Target, a DUF695 domain-containing protein from Cytophagales: MTHPFYEFTIHNEALRFEFISVSQRVIRKVIVYQKLPFPNAYNLALGDIDEQGKADFEVTSDNGDRDYILATVIQTLIAFFEKHPRATVFITGSTPSRTRLYQAVIARELAEIQKRFEISGVTEMGDEPFRKGAPYKAFVISPK

Starting nanobody: EVQLVESGGGLVQAGGSLRLSCVASGISIKDNMLAWYRQPPGNERDWVATILFEIIIYADSVKGRFTVSRDNAKNTLYLQMNSLEPEDTATYYCWDFRSDIWGQGTLVTVSS

The two are predicted to dock like this:
């Protein structure tokens, strides 16, 4: 978690974070923490911002900078939990393949993520502590 | 196109039971986060319960009295309401988080 990350601007009481991904291309990106219907719960969504400033969370561009993106997401989680310390964050992809991508990234960095956060995977049997190789549908993150 | 259709509302005496249904089309209820809300007459919508995969979470006001279930073959979400009280009188809605689509609602009236 000491990997370099993109600087971001913070909006909406730490519910929206905007940054610029600079690698193969220059892509405006946004991270949004969307309030869920039950108390103290938010969905983390990563998206691209188009030329008109409109966010698209369904298709996000791969810019060859996965480690920078992960480090940036982790920094937004830290800032988010400073403002919302009792919150729980859910992560799921807009597609099953997107969810698999998130799972692979989490698995690779699991030890570093677990230094700051508790992370669980959601299965058809309920949620459990994250294990490499298990088939998850979503992820749940909370501060330690 | 996502559509949600609630049914099963009606008039019931206090202490009674009622089961609501929400039939979904355009999404699979097993793969999406869905919720039940209710709107008492003249008031704002209140959250009742949420289902996400096998996780079911209830509002404190209904916990122990209401049960969410689903039938994946019929793509239908259920709300079993027991020990009904006059305060449970409301129009009940189902809602899909991802599409932000609401059903049209079904009225439940609990008489004393």
């Amino acid at each position: 978690m000491t990997h370099p990350f993109y600087e971001f601007t913070i909006h909406n009481e730490a519910l929206r974070f905007e940054f610029i991904s600079v690698s193969q291309r220059v892509i405006r990106k946004v991270i949004v923490y969307q309030k869920l219907p039950f108390p103290n719960a938010y969905n983390l969504a990563l998206g691209d911002i188009d030329e008109q400033g409109k966010a698209d969370f369904e298709v996000t561009s791969d810019n060859g900078d996965r480690d920078y993106i992960l480090a940036t997401v982790i920094q937004t989680l830290i800032a988010f939990f400073e403002k919302h310390p009792r919150a729980t964050v859910f992560i799921t992809g807009s597609t099953p393949s997107r969810t698999r991508l998130y799972q692979a990234v989490i698995a690779r960095e699991l030890a570093e993520i677990q230094k700051r956060f508790e992370i669980s995977g959601v299965t058809e049997m309920g949620d459990e502590p994250f294990r490499k190789g298990a088939p998850y549908k979503a992820f749940v993150i909370s501060p330690k | 196109e996502v559509q949600l259709v609630e049914s099963g509302g009606g008039l019931v005496q206090a202490g009674g039971s009622l089961r609501l249904s929400c039939v979904a089309s355009g999404i699979s209820i097993k793969d999406n986060m869905l919720a039940w809300y209710r709107q008492p007459p003249g008031n704002e919508r209140d959250w009742v319960a949420t289902i996400l995969f096998e996780i079911i979470i209830y509002a404190d006001s209904v916990k122990g009295r209401f049960t969410v279930s689903r039938d994946n073959a019929k793509n239908t979400l259920y709300l079993q309401m027991n020990s009904l009280e006059p305060e449970d009188t409301a129009t009940y809605y189902c809602w899909d988080f991802r599409s932000d689509i609401w059903g049209q609602g079904t009225l439940v009236t609990v008489s004393s």

The site is mostly strands and loops. On one side, binder M33, Y37, W47, T50, I57 and W95 gather around the target's nonpolar L36–P39 loop. CDR3 places F97 against target Q34, L36 and N43, and R98 against target E58 and S94. On the other side, CDR2 residues F53, E54 and I55 meet target K137, E124 and V122, respectively. Numbering is sequential along each chain, not by an antibody scheme.

All structures and outcomes here are computed, and none comes from an assay. Each candidate is built on and compared with the reference, the best design so far.

Candidate 1, T to S at position 50 with L to Y at position 52, is predicted to bind worse. In the reference, binder T50 rests on target P37 and F38, while L52 grazes target F90. The mutant cannot be placed reliably, so its contacts offer no explanation.

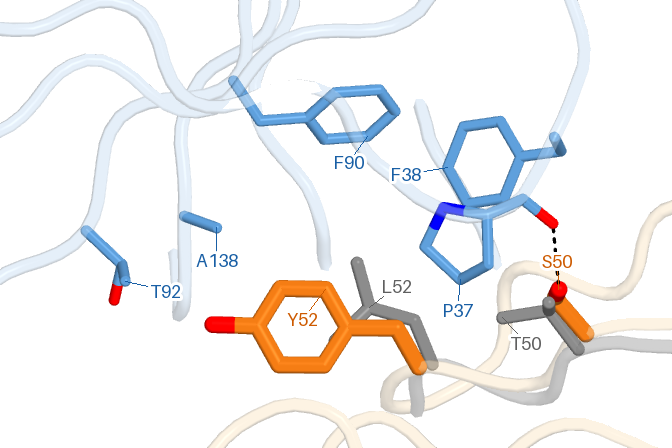
T to S at position 50 and L to Y at position 52 near target P37, F38 and F90, with old side chains gray, new ones orange and target residues blue. Each close-up shows one of several predicted models, with close polar atoms joined by dashes; the description keeps to bonds found in a majority of the models.

Candidate 2 changes F to Q at position 97, and predicted binding worsens. No dependable pose emerges, but a polar amide may be a poor substitute for the ring that covers target Q34, L36 and N43.

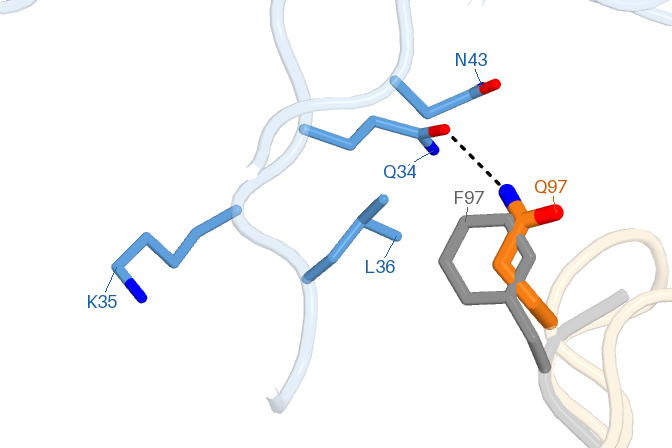
F to Q at position 97, beside target Q34, L36 and N43.

Candidate 3 combines D to W at position 31 with I to R at position 55 and is predicted to bind about as well as the reference. Binder W31 reaches target P96, where D31 had no steady partner. R55 trades packing on target V122 for F90 and a salt bridge to D127, while binder T50 loses target P37. Gains and losses may cancel, and neither mutation is kept.

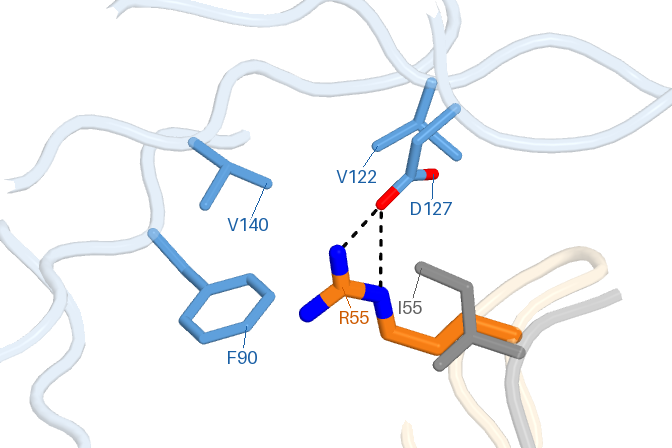
I to R at position 55, among target F90, V122 and D127.

Candidate 4, E to G at position 54, is predicted to bind far better. The glutamate lay against target E124, acid beside acid, whereas glycine makes a backbone-to-backbone hydrogen bond with target T123. Removing the side chain plausibly relieves repulsion and lets CDR2 settle closer. Binder T50 loses target P37, but D31 gains a salt bridge to target K137, and F53 and I55 reach target A138 and D127, respectively. This becomes the reference.

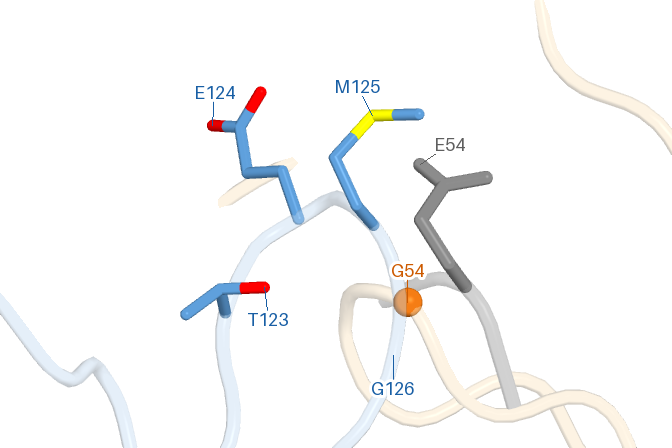
E to G at position 54, alongside target T123 and E124.

With G to N at position 54, candidate 5 is predicted to bind far worse. Asparagine hydrogen-bonds to the backbone of target T123 and E124, but the bond between the two backbones disappears, along with binder D31's salt bridge and I55's contact with target D127. Even a small side chain seems to unseat the loop.

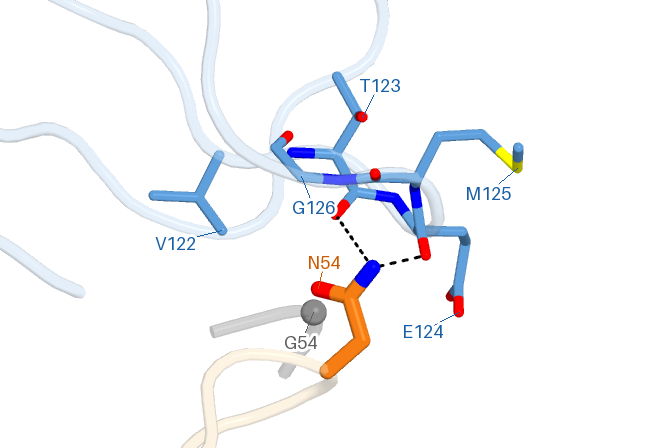
G to N at position 54, with target V122 through G126.

Candidate 6 carries F to S at position 53 and I to F at position 57, and predicted binding falls sharply. In the reference, binder F53 lies on target V122, K137 and A138, and I57 on target F38. The mutant has no trustworthy pose, and this pair alone cannot show which mutation is responsible.

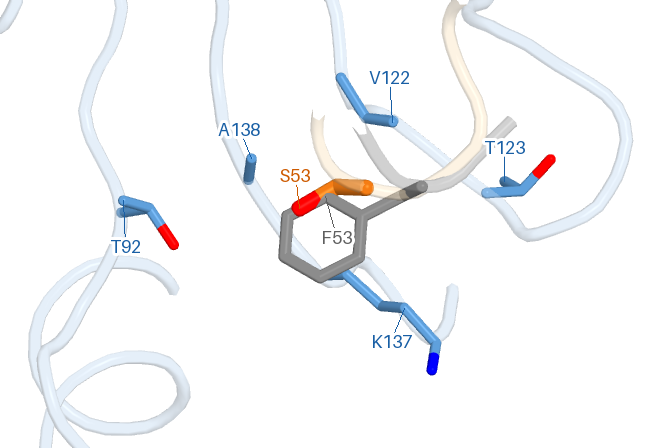
F to S at position 53, near target V122, K137 and A138.

Candidate 7, K to S at position 30, leaves predicted binding essentially unchanged. The lysine only brushes target K137, and serine is similarly peripheral to target E124 and K137. The reference keeps K30.

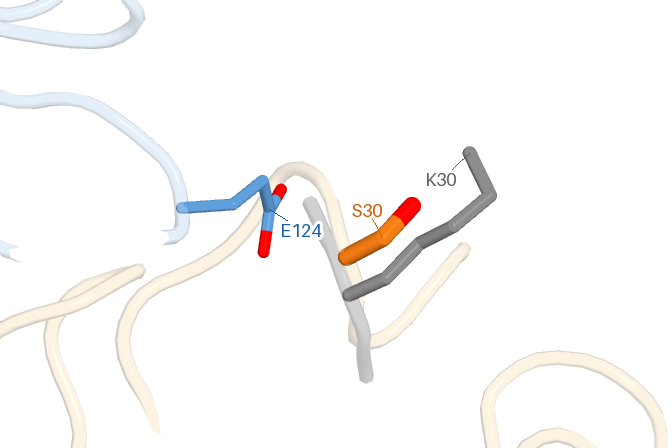
K to S at position 30, near target E124.

Candidate 8 pairs I to L at position 55 with F to H at position 97 and is predicted to bind worse. Binder L55 retains target V122 and D127 and adds F90, while H97 retains target L36 and N43 but loses Q34. Binder D31's salt bridge also goes, and L52 shifts from target F90 to T92. Given candidate 2, the smaller, more polar ring at 97 is a likely cause, though it is not isolated.

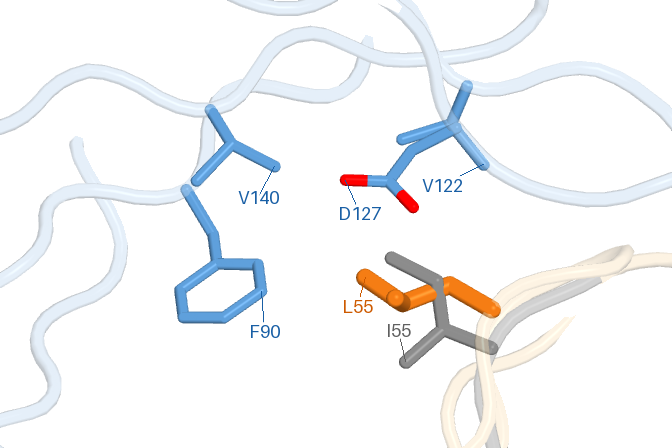
I to L at position 55, among target F90, V122 and D127.

Candidate 9 makes F to S at position 53 alone and is predicted to bind far worse, with no reliable placement. This reference apparently depends on the ring's packing against target V122, K137 and A138. The mutation could by itself account for candidate 6.

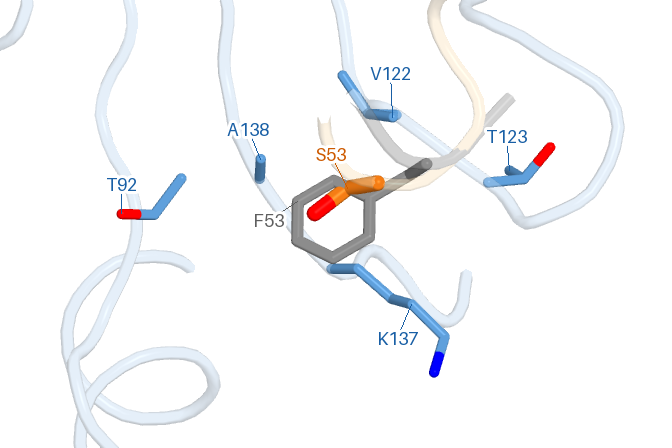
F to S at position 53, with target V122, T123, K137 and A138.

For candidate 10, D to W at position 31 plus G to Y at position 54, predicted binding is much worse. The replaced residues supplied the salt bridge to target K137 and the backbone bond to target T123. Crowding at 54 would fit the earlier results, but the pose is too uncertain to confirm it.

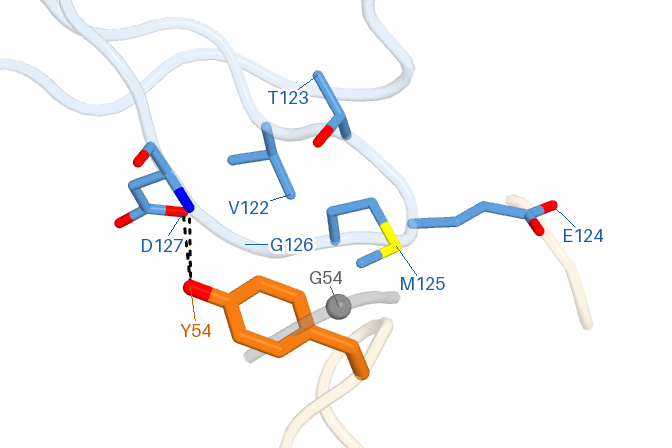
G to Y at position 54, beside target V122 through D127.

Candidate 11 joins I to L at position 55 with I to F at position 57 and is predicted to bind better. Binder L55 keeps target V122 and D127 and adds G126, while F57 extends from target F38 to F90. The differently branched chain and the larger ring probably fill this surface more fully, although their shares cannot be separated. Both appeared earlier in losing pairs, and both now enter the reference.

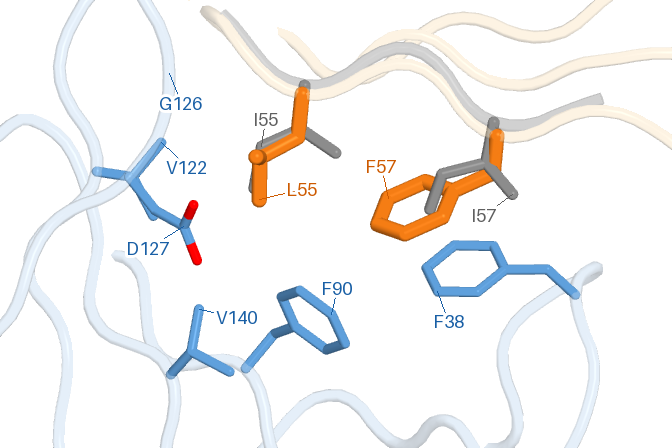
I to L at position 55 and I to F at position 57, against target F38, F90, V122 and G126.

Candidate 12, F to Y at position 97 with R to A at position 98, is predicted to bind worse. Binder Y97 holds target L36 but loses Q34 and N43, and A98 gives up the arginine's contact with target E58. New contacts from binder M33 and W47 to target P37 apparently do not make up for the thinner CDR3 interface.

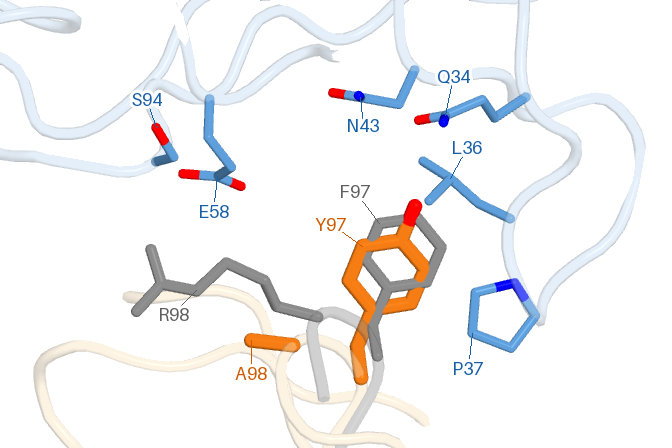
F to Y at position 97 and R to A at position 98, near target Q34, L36, N43 and E58.

In candidate 13, G to W at position 54 weakens predicted binding. Tryptophan lies across target T123, E124 and K137, but the backbone bond to T123 is lost and binder L55 leaves target D127. Close backbone approach seems worth more here than added side-chain surface.

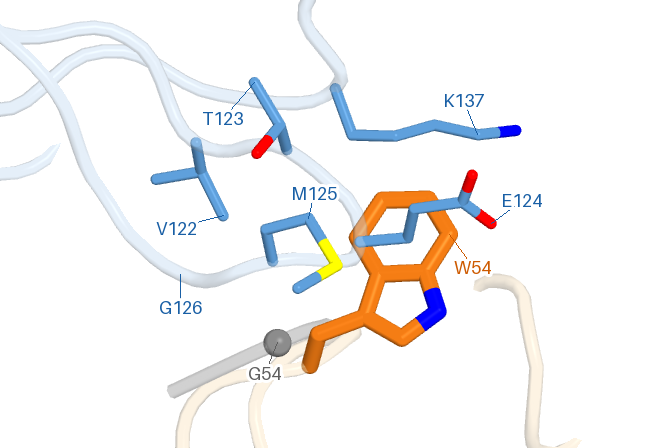
G to W at position 54, with target T123, E124 and K137.

Candidate 14 has D to Q at position 31 and F to Q at position 97, and is predicted to bind far worse. Neutral Q31 loses the salt bridge to target K137. Binder Q97 hydrogen-bonds to target Q34 and still touches L36, but no longer N43. Both the lost charge and the lost ring may contribute.

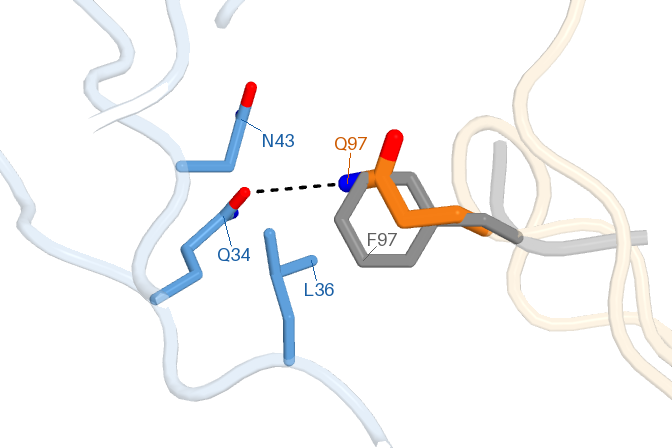
F to Q at position 97, facing target Q34, L36 and N43.

Candidate 15, K to E at position 30, is predicted to bind about the same. Binder K30 sits near the positive target K137, and E30 sits near the negative target E124, so one repulsion seems to replace another. The reference stands.

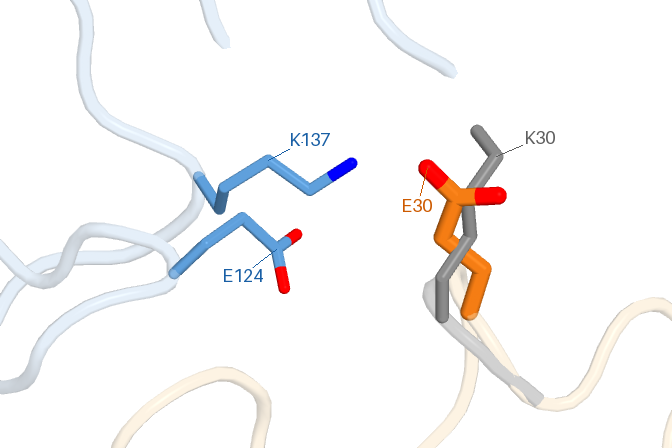
K to E at position 30, near target E124 and K137.

Candidate 16 combines K to E at position 30 with F to S at position 53 and is predicted to bind better. Binder E30 remains near target E124 but now forms a salt bridge with K137. S53 gives up target V122 and A138, keeps K137 and hydrogen-bonds to the T123 backbone. Binder L52 gains target T92 and A138, and R98 gains target S94. The smaller serine may make room for E30 and L52. Its unfavorable result in candidate 9 came without E30, L55 or F57, so any of these could underlie the reversal. Both mutations are kept.

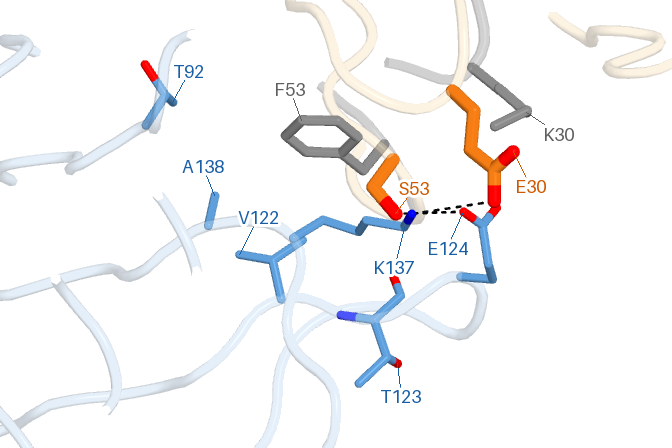
K to E at position 30 and F to S at position 53, around target T123, E124, K137 and A138.

Candidate 16 is the best design overall and is predicted to bind far better than the start, with a confidently modelled interface. It carries E30, S53, G54, L55 and F57.

Final sequence: EVQLVESGGGLVQAGGSLRLSCVASGISIEDNMLAWYRQPPGNERDWVATILSGLIFYADSVKGRFTVSRDNAKNTLYLQMNSLEPEDTATYYCWDFRSDIWGQGTLVTVSS

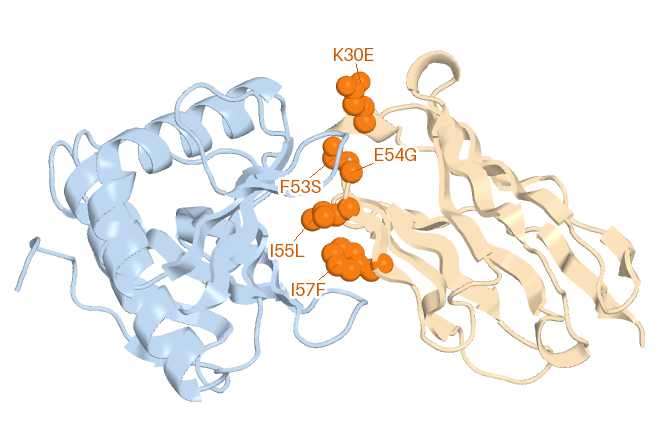
The final complex, with the target pale blue, the binder pale orange and side chains that differ from the start as orange spheres.

The predictions favor a CDR2 that lies close against target V122–D127. Glycine at binder position 54 allows the backbone bond to target T123, and L55 with F57 supplies nonpolar packing across target V122, F90 and F38. Binder M33, W47, T50 and W95 cover the target's L36–F38 stretch, though none is varied alone. In CDR3, phenylalanine is preferred at 97, next to an R98 that ends up hydrogen-bonded to target T92 and G93.

Around target K137, the favored arrangement is acidic side chains at binder positions 30 and 31 with serine at 53. That serine is favored only in the company of E30, L55 and F57; otherwise phenylalanine is the safer choice. The predictions argue against adding a side chain at 54 or making 97 more polar, even when the replacement offers a new hydrogen bond.